Reading a nanobody interface on a sigma-70 factor

The surface this nanobody covers is mostly helical, a patch of aromatic and aliphatic side chains bordered by acidic ones. It belongs to an RNA polymerase sigma-70 factor from Bacteroidota, possibly a single domain of it. All structures and binding effects described here are computed, and none is measured.

Target sequence: MYSQSPEALQQEKDLICLLKEGDERAFEKLYRLYSIRVLKKLLRFVKDEDVAVELLQDIFLKLWEKRETLDAEQSLRPFLFRIAENKITDLFRRAAYDRKLLEHLVSVSTEVCYDTEDTINLKDGESILKQAINALPPQRQKIFILCKIEGKSYEEVGALLGISAGTVNDHMVKAGRAVKKYFNTTDLALLTLMMASVPHIFKS

Starting nanobody: EVQLVESGGGLVQAGGSLGLSCSASGLNIRNNMMGWYRQAPGKQREFVARIFFSIIIYYADTVKGRFTISRDNAKNTVYLQMNSLKPEDTAVYYCSSKSAGPNYYWGQGTLVTVSS

Structure prediction before any mutation:
């Protein structure tokens, strides 16, 4: 766990007190203190820099909105990281049906990143994901690529392929289940990370 | 009731400049993430620029160095200065506002046409 000097802890406490009063300079100082660390955490889960920066901005917008509820006796770090975990979980919700498992994996991955370099080999995960996608039946693979990589809505994909949005949804559920089978239980955090990175993986 | 009203769109020659404005009512832009998006015919709406406070400013790669977002809290107005315009910049430009929730507010859009 990290420790800060007594002077740094008092400075943060003072900034939080000012932030609670609506002080914009205190907000900007807290942004400078935390933005890079929060962004590094986001980039471990979200490889698209534009998406990660949007999430970073949403986290600090939430901090500003919730400023009056803060406890100045508590570090801002757990508050910011909890918002980040929630945003990451929300982003992944489309790709996973087990919401409680996803929330747990994101929480565990956060704690590990705190004290250690991630040892998960992202290149191996990308290869496994590509293999899983390539193993899908041809129509299901096409639907998955159109939805996840090209970002089209189920209605748009349905119109392109001459099928209902409900049929597109059925294919996406089955695709998600099939992709999950390519990962073992110890790789669920890797699966969560890779699903956020699917468009990035196929664009490179 | 939140309303965002864009103005300043029009026809401009390639290489020229154009300034867009977005007047907001029903919200205080100081407390919101304000932004510009654009949509060309047949394409999806895409991010252009976003501003929150003085230091949280972000641009799409395609407009960096050419476009500048700014705001005037006293007038409750957001601006987009567009320089060195290209035909590819032709689109309907939308002002956006976002609080911490998932929902955006959008303006009606203003058409920008860049001719060769």
């Amino acid at each position: 766990m990290y420790s800060q000097s007594p002077e740094a802890l008092q400075q943060e406490k003072d900034l939080i007190c000012l932030l609670k009063e609506g002080d914009e300079r205190a907000f900007e100082k807290l942004y400078r203190l935390y933005s890079i660390r929060v962004l590094k955490k986001l980039l471990r889960f979200v490889k698209d820099e534009d998406v990660a920066v949007e999430l970073l901005q949403d986290i600090f917008l939430k901090l500003w909105e919730k400023r009056e509820t803060l406890d100045a006796e508590q570090s801002l770090r757990p508050f910011l990281f909890r918002i980040a975990e929630n945003k990451i979980t929300d982003l992944f919700r489309r790709a996973a049906y087990d919401r409680k498992l996803l929330e747990h994996l994101v929480s565990v991955s956060t704690e590990v990143c705190y004290d250690t370099e991630d040892t998960i080999n992202l290149k191996d995960g990308e290869s496994i994901l590509k293999q899983a996608i390539n193993a899908l039946p041809p129509q299901r693979q096409k639907i998955f690529i159109l939805c996840k990589i090209e970002g089209k809505s189920y209605e748009e994909v349905g119109a392109l392929l001459g099928i209902s949005a409900g049929t597109v949804n059925d294919h996406m559920v089955k695709a998600g289940r099939a992709v999950k089978k390519y990962f073992n239980t110890t790789d669920l955090a890797l699966l969560t990370l890779m699903m956020a990175s699917v468009p990035h993986i196929f664009k490179s | 009731e939140v309303q965002l009203v864009e103005s300043g769109g029009g026809l401009v020659q390639a290489g020229g400049s154009l300034g867009l404005s977005c007047s907001a009512s029903g919200l205080n832009i100081r407390n919101n993430m304000m932004g510009w998006y654009r949509q060309a015919p047949g394409k999806q709406r895409e991010f252009v620029a976003r501003i929150f406070f003085s230091i949280i400013i972000y641009y799409a790669d395609t407009v960096k160095g050419r476009f500048t977002i700014s705001r005037d809290n006293a007038k409750n107005t957001v601006y987009l200065q567009m320089n060195s315009l290209k035909p590819e910049d032709t689109a309907v430009y939308y002002c956006s506002s976002k609080s911490a929730g998932p929902n955006y507010y959008w303006g009606q859009g203003t058409l920008v046409t860049v001719s060769s």

Numbering runs sequentially along each chain and follows no antibody scheme. Every mutation is in the binder, and each round is compared with the template, the best design so far.

Round 1. What follows from F53Y, Y58I and S99M? In CDR2, F53 rests against target E24, F27 and W64, while Y58 meets target V53 and hydrogen-bonds to target D50. In CDR3, S99 grazes target L61 and E65.

Prediction: The variant scores far below the template. It cannot be placed reliably on the target, so contacts cannot show which mutation is responsible.

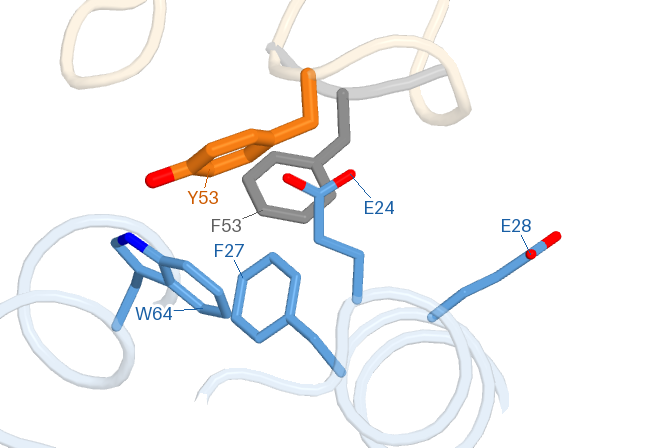
F53Y, with the old side chain gray, the new one orange, and target E24, F27, E28 and W64 blue. These views use one predicted model apiece and draw its polar contacts as dashes; the text counts only contacts that most of the models share.

Round 2. How do F52W, F53E and K98R fare? F52 lies against target F27, L61 and W64, sharing the aromatic patch with F53, and K98 forms a salt bridge with target D58.

Prediction: This design is far less likely to bind, by the model, and its placement is uncertain. A glutamate beside target E24 may be repelled, though its effect is not isolated.

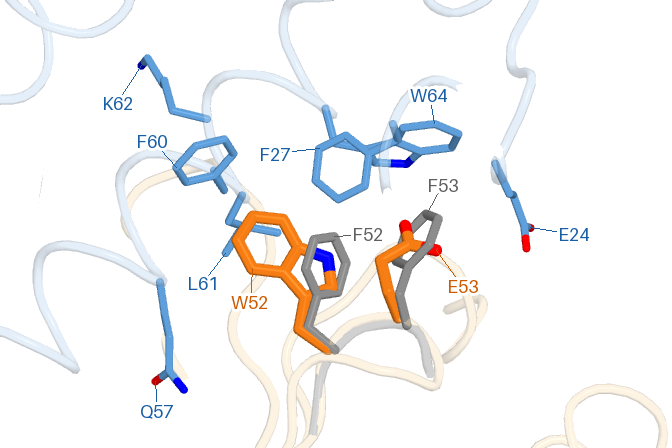
F52W and F53E, overlaid on the earlier pose, near target E24, F27, L61 and W64.

Round 3. What about F52L with S99G? F52 spans target F27, L61 and W64, whereas S99 only skims the surface.

Prediction: The pair is predicted to be harmful. L52 keeps only target L61, which G99 grazes. Lost aromatic packing or a looser CDR3 could be the cause.

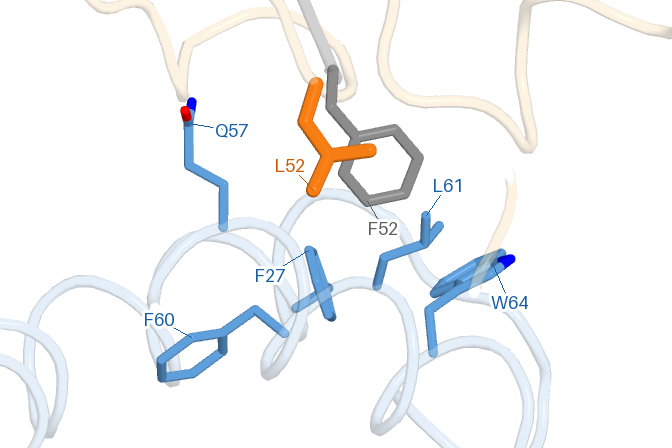
F52L beside target F27, L61 and W64.

Round 4. What happens with N31I, F53W and I56L? In CDR1, N31 hydrogen-bonds to target W64. F53 covers the aromatic patch, and I56 touches target F27, Y31 and Q57.

Prediction: The result is a much poorer predicted binder with no dependable pose. Isoleucine cannot make the side-chain hydrogen bond, and tryptophan may crowd the patch.

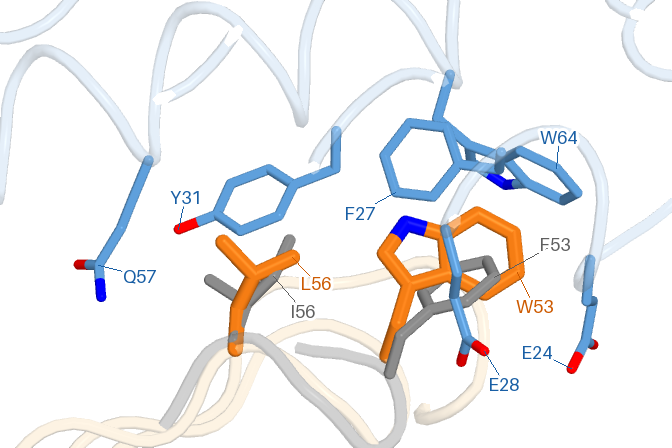
F53W and I56L, overlaid on the earlier pose, near target F27, Y31 and W64.

Round 5. What do N31D, R50N and F53L do together? N31 bonds to target W64, R50 pairs with target E54 and bonds to target Q57, and F53 contacts target E24, F27 and W64.

Prediction: They score above the template, and all are carried forward. D31 and N50 keep the hydrogen bonds and L53 keeps the packing. The salt bridge from position 50 goes, while binder R71 gains one with target E24. Leucine may fit the patch more easily than a ring, but the credit belongs to the set.

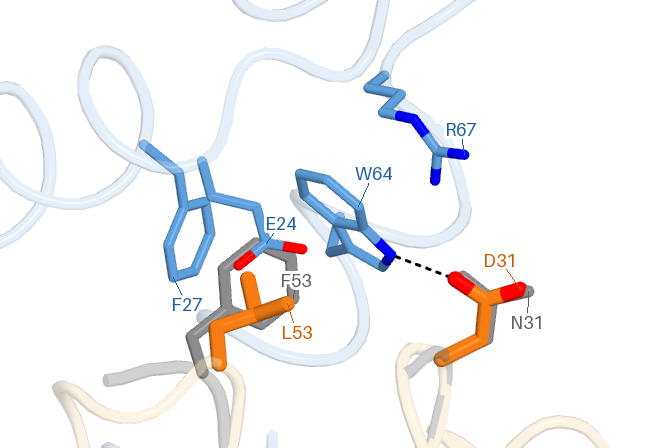
F53L and N31D near target E24, F27, W64 and R67, with the old binder overlaid on the new pose.

Round 6. Where do R30H, N50S and Y58Q lead? R30 forms a salt bridge with target E24, bonds to the backbone of target G22 and leans on target W64. N50 bonds to target Q57, and Y58 to target Y31.

Prediction: The set is predicted to be very harmful. The binder shifts, H30 trades the salt bridge for a hydrogen bond, and Q58 bonds to target Q57, which S50 hardly reaches. The shorter side chains at 30 and 50 may loosen polar anchors.

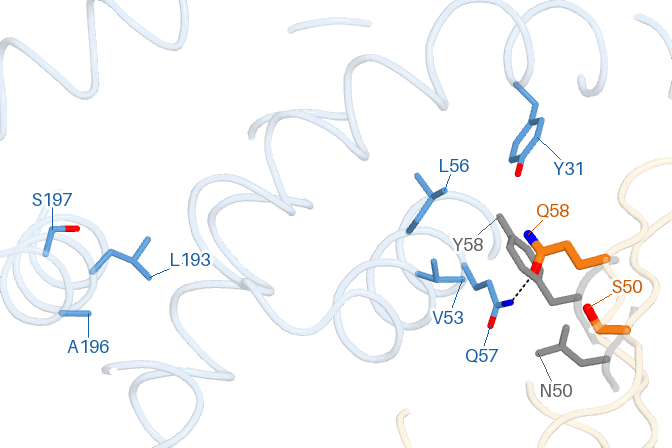
Y58Q and N50S near target Y31, V53 and Q57.

Round 7. What comes of Y58K, S99T and P102G? Y58 bonds to target Y31 and touches target V53, Q57 and A196. S99 brushes target L61, and P102 has no lasting contact.

Prediction: The mutations are predicted to be harmless but bring no gain, so the template stays. K58 lies along target D50, V53 and Q57, and binder I56 gains packing, perhaps offsetting the lost bond.

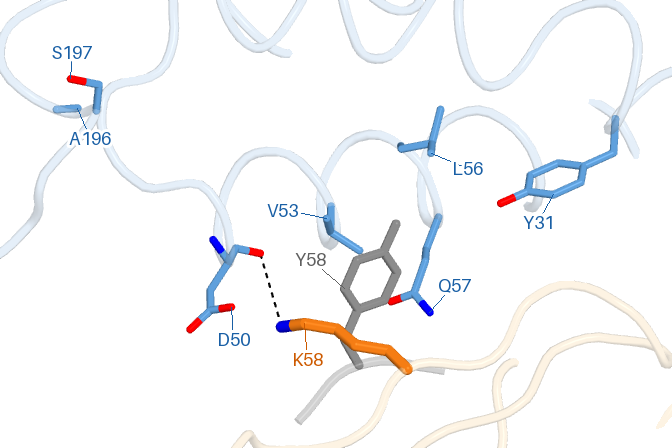
Y58K near target Y31, D50, V53 and Q57.

Round 8. How do I56F, Y58W and Y59K compare? I56 sits on target F27 and Y31, Y58 bonds to that same tyrosine, and Y59 grazes target A196.

Prediction: The variant scores about level and is not kept. F56 adds target E28, W58 makes only glancing contact, K59 has no steady partner, and binder N50 loses its hydrogen bond. Gains and losses may cancel.

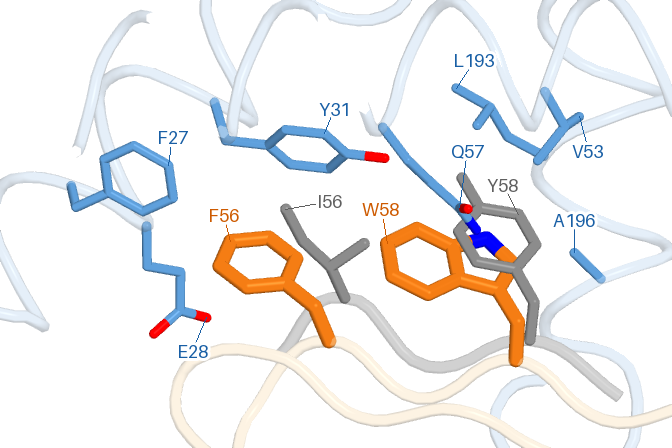
Y58W and I56F near target F27, E28, Y31 and Q57.

Round 9. What is the effect of L53P, I55L and Y59M? L53 contacts target E24, F27 and W64, I55 contacts target F27 and E28, and Y59 skims target A196.

Prediction: This is a poorer predicted binder. The pose moves, P53 meets target L61 and W64, L55 scarcely reaches target E28, and M59 holds no contact. Proline may reshape CDR2, drawing positions 53 and 55 off target F27.

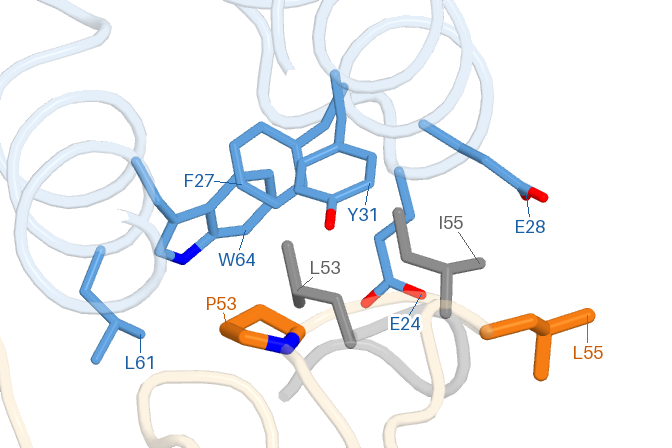
L53P and I55L near target F27, E28, L61 and W64.

Round 10. What do F52L, I55V and G101S bring? F52 rests on target F27, L61 and W64, I55 on target F27 and E28, and G101 has no steady partner.

Prediction: They are predicted to be helpful and form the new template. L52 holds target F27 and L61, V55 keeps its predecessor's contacts, and S101 grazes target E65. Binder I56 reaches target F60, and binder R30 gains a backbone hydrogen bond with target W64. F52L also appears in the poorer variant of round 3, so its value probably depends on the residues around it.

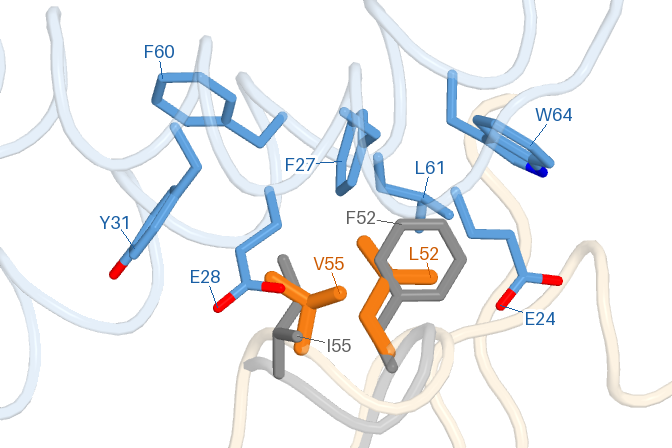
F52L and I55V near target F27, E28, F60 and L61.

Round 11. What about S54R and Y58T? S54 brushes target E24, while Y58 bonds to target Y31 and lies on target V53 and Q57.

Prediction: Binding is about as likely as before, by the model, and the template stands. R54 finds no stable partner. T58 bonds to target Q57 and touches target A196, and new framework contacts, including binder D61 with target K148, may compensate for the missing ring.

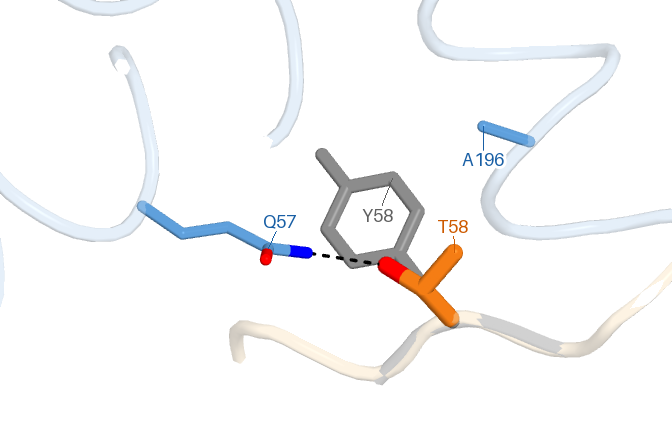
Y58T near target Q57 and A196, with the old binder overlaid on the new pose.

Round 12. How does the design respond to D31L, N32V and M33N? D31 bonds to target W64, N32 grazes target L61, and M33 presses on target Q57.

Prediction: It scores far below the template. In a shifted pose, L31 touches target W64 without the bond, V32 stays marginal, N33 bonds to target Q57, and binder I56 leaves target F60. Reversing the polarity at 31 and 33 plausibly mismatches this surface.

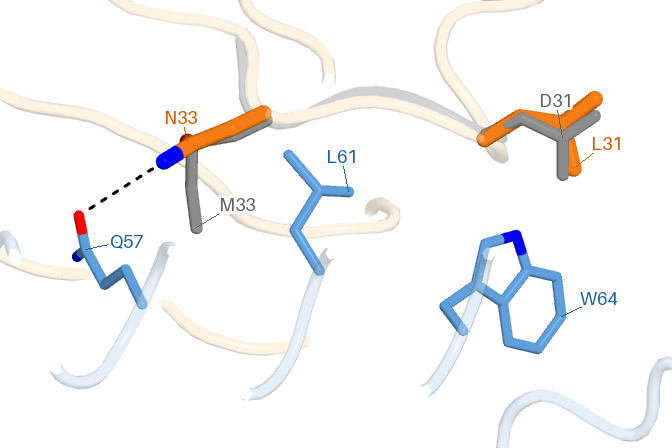
D31L and M33N near target Q57, L61 and W64, with the old binder overlaid on the new pose.

Round 13. What happens with N50F, L53F and A100F? N50 bonds to target Q57, L53 sits on the aromatic patch, and A100 lies against target L61, K62 and E65.

Prediction: The variant is much less likely to bind, by the model. No trustworthy pose emerges, so crowding by the added rings is only a guess.

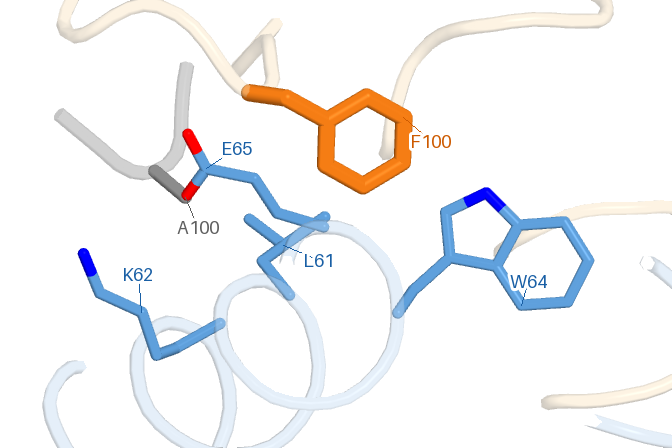
A100F near target L61, K62, W64 and E65.

Round 14. What follows from L53Y, I56V and S101G? L53 touches target E24, F27 and W64, I56 touches target F27, Y31, Q57 and F60, and S101 skims target E65.

Prediction: The combination is predicted to be very harmful. The binder shifts, and Y53 bonds to the backbone of target G22 but leaves target F27. V56 keeps only target Y31, and G101 has no steady contact. The new bond seems a poor exchange for hydrophobic packing.

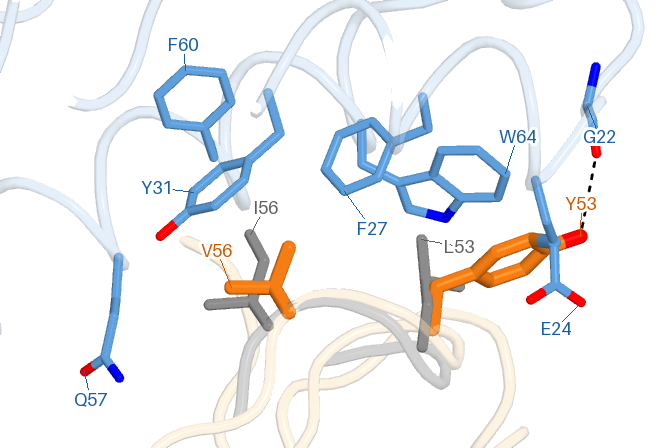
L53Y and I56V near target G22, F27, Y31 and F60.

Round 15. How do M33I and P102G fare? M33 rests on target Q57, and P102 makes no lasting contact.

Prediction: This is a better predicted binder, and it becomes the template. The pose adjusts, I33 touches target Q57 and L61, binder L52 gains target F60, and binder Y58 gains target L193 and A196. G102 has no steady contact and also appears in the neutral round 7, so the branched isoleucine is the likelier contributor, though it is never tested alone.

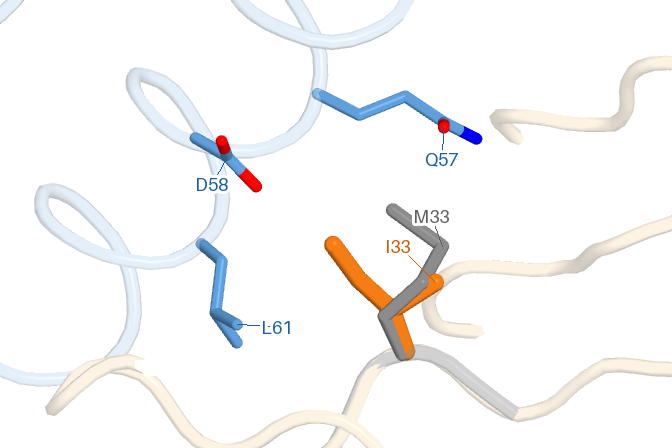
M33I near target Q57, D58 and L61, with the old binder overlaid on the new pose.

Round 16. Where do D31L, N32M and V55H lead? D31 bonds to target W64, N32 brushes target L61, and V55 sits on target F27 and E28.

Prediction: The variant scores below the template. L31 and M32 make only glancing contact, while H55 leaves target F27 and bonds to target R25. Losing the bond to target W64 may matter, as in round 12, and so may the lost packing.

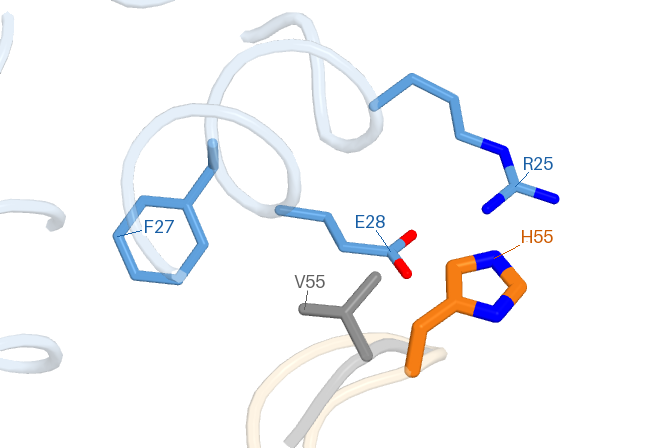
V55H near target R25, F27 and E28.

Round 17. What comes of N32Y, Y58F and S99T? N32 and S99 both graze target L61. Y58 bonds to target Y31 and contacts target V53, Q57, L193, A196 and S197.

Prediction: The set is predicted to be harmless, with no gain to carry forward. Y32 and T99 remain peripheral, and F58 keeps most of the packing, which suggests that the hydroxyl is dispensable.

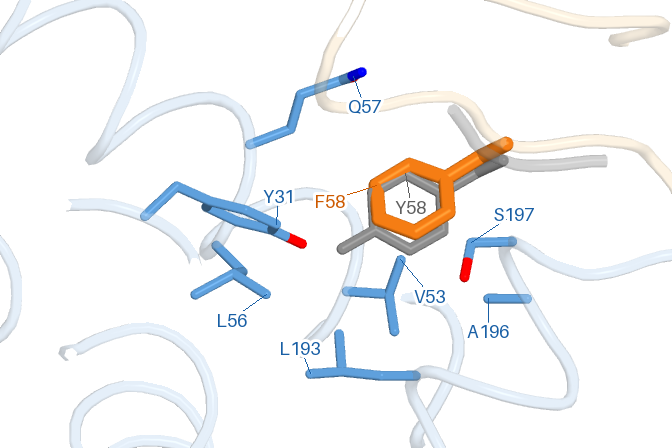
Y58F near target Y31, V53, Q57 and A196.

Round 18. What do Y58V and Y104L do? Y58 bonds to target Y31 and lies among target V53, Q57 and their neighbours, while Y104 just reaches target E54.

Prediction: They score about level with the template, which is retained. V58 still touches target V53, Q57 and A196, and L104 has no steady partner. Modest packing at 58 appears sufficient.

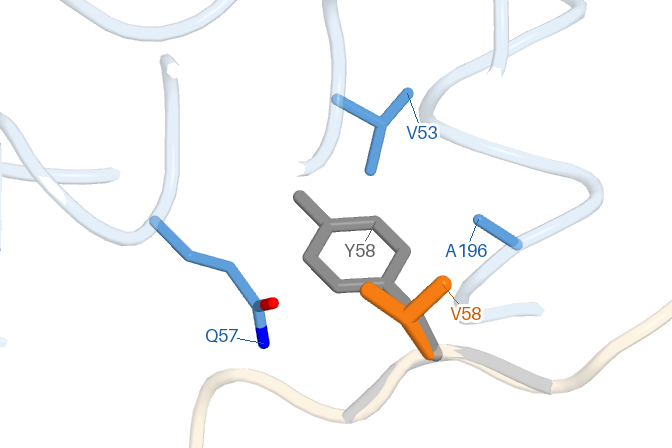
Y58V near target V53, Q57 and A196, with the old binder overlaid on the new pose.

The best design overall comes from round 15 and is a far better predicted binder than the start, with a confidently modelled interface. It carries N31D, M33I, R50N, F52L, F53L, I55V, G101S and P102G.

Final nanobody: EVQLVESGGGLVQAGGSLGLSCSASGLNIRDNIMGWYRQAPGKQREFVANILLSVIIYYADTVKGRFTISRDNAKNTVYLQMNSLKPEDTAVYYCSSKSASGNYYWGQGTLVTVSS

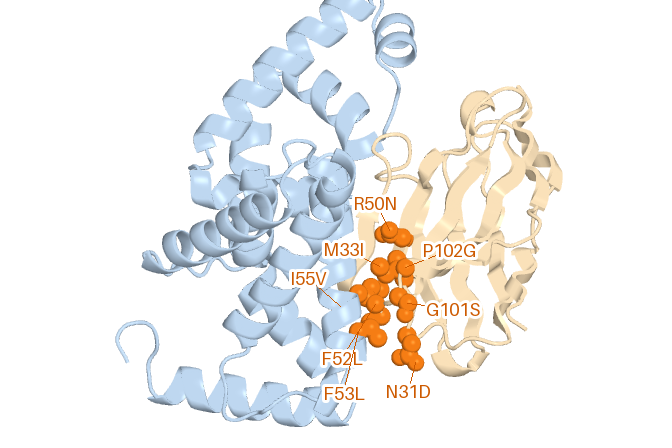
The final complex, with the target pale blue, the binder pale orange, and side chains that differ from the start as orange spheres.

The predictions favor a compact, aliphatic CDR2, with binder L52, L53, V55 and I56 gathered around target F27 and extending to target Y31, F60, L61 and W64. Binder I33 and the small A100 continue that packing over target L61. At the rim they favor polar partners: binder R30 and R71 for target E24, binder D31 for target W64, binder N50 for target Q57, and binder K98 for target E54 and D58. Binder position 58 is permissive, accepting lysine, tryptophan, threonine, phenylalanine or valine in the combinations tried.

The predictions disfavor sets that put an aromatic residue, glutamate or proline at binder position 53, a hydrophobic residue at 31, or bulky rings at 50 and 100, as well as those that pull CDR2 off target F27. Because every round combines mutations, these preferences for single positions remain inferences.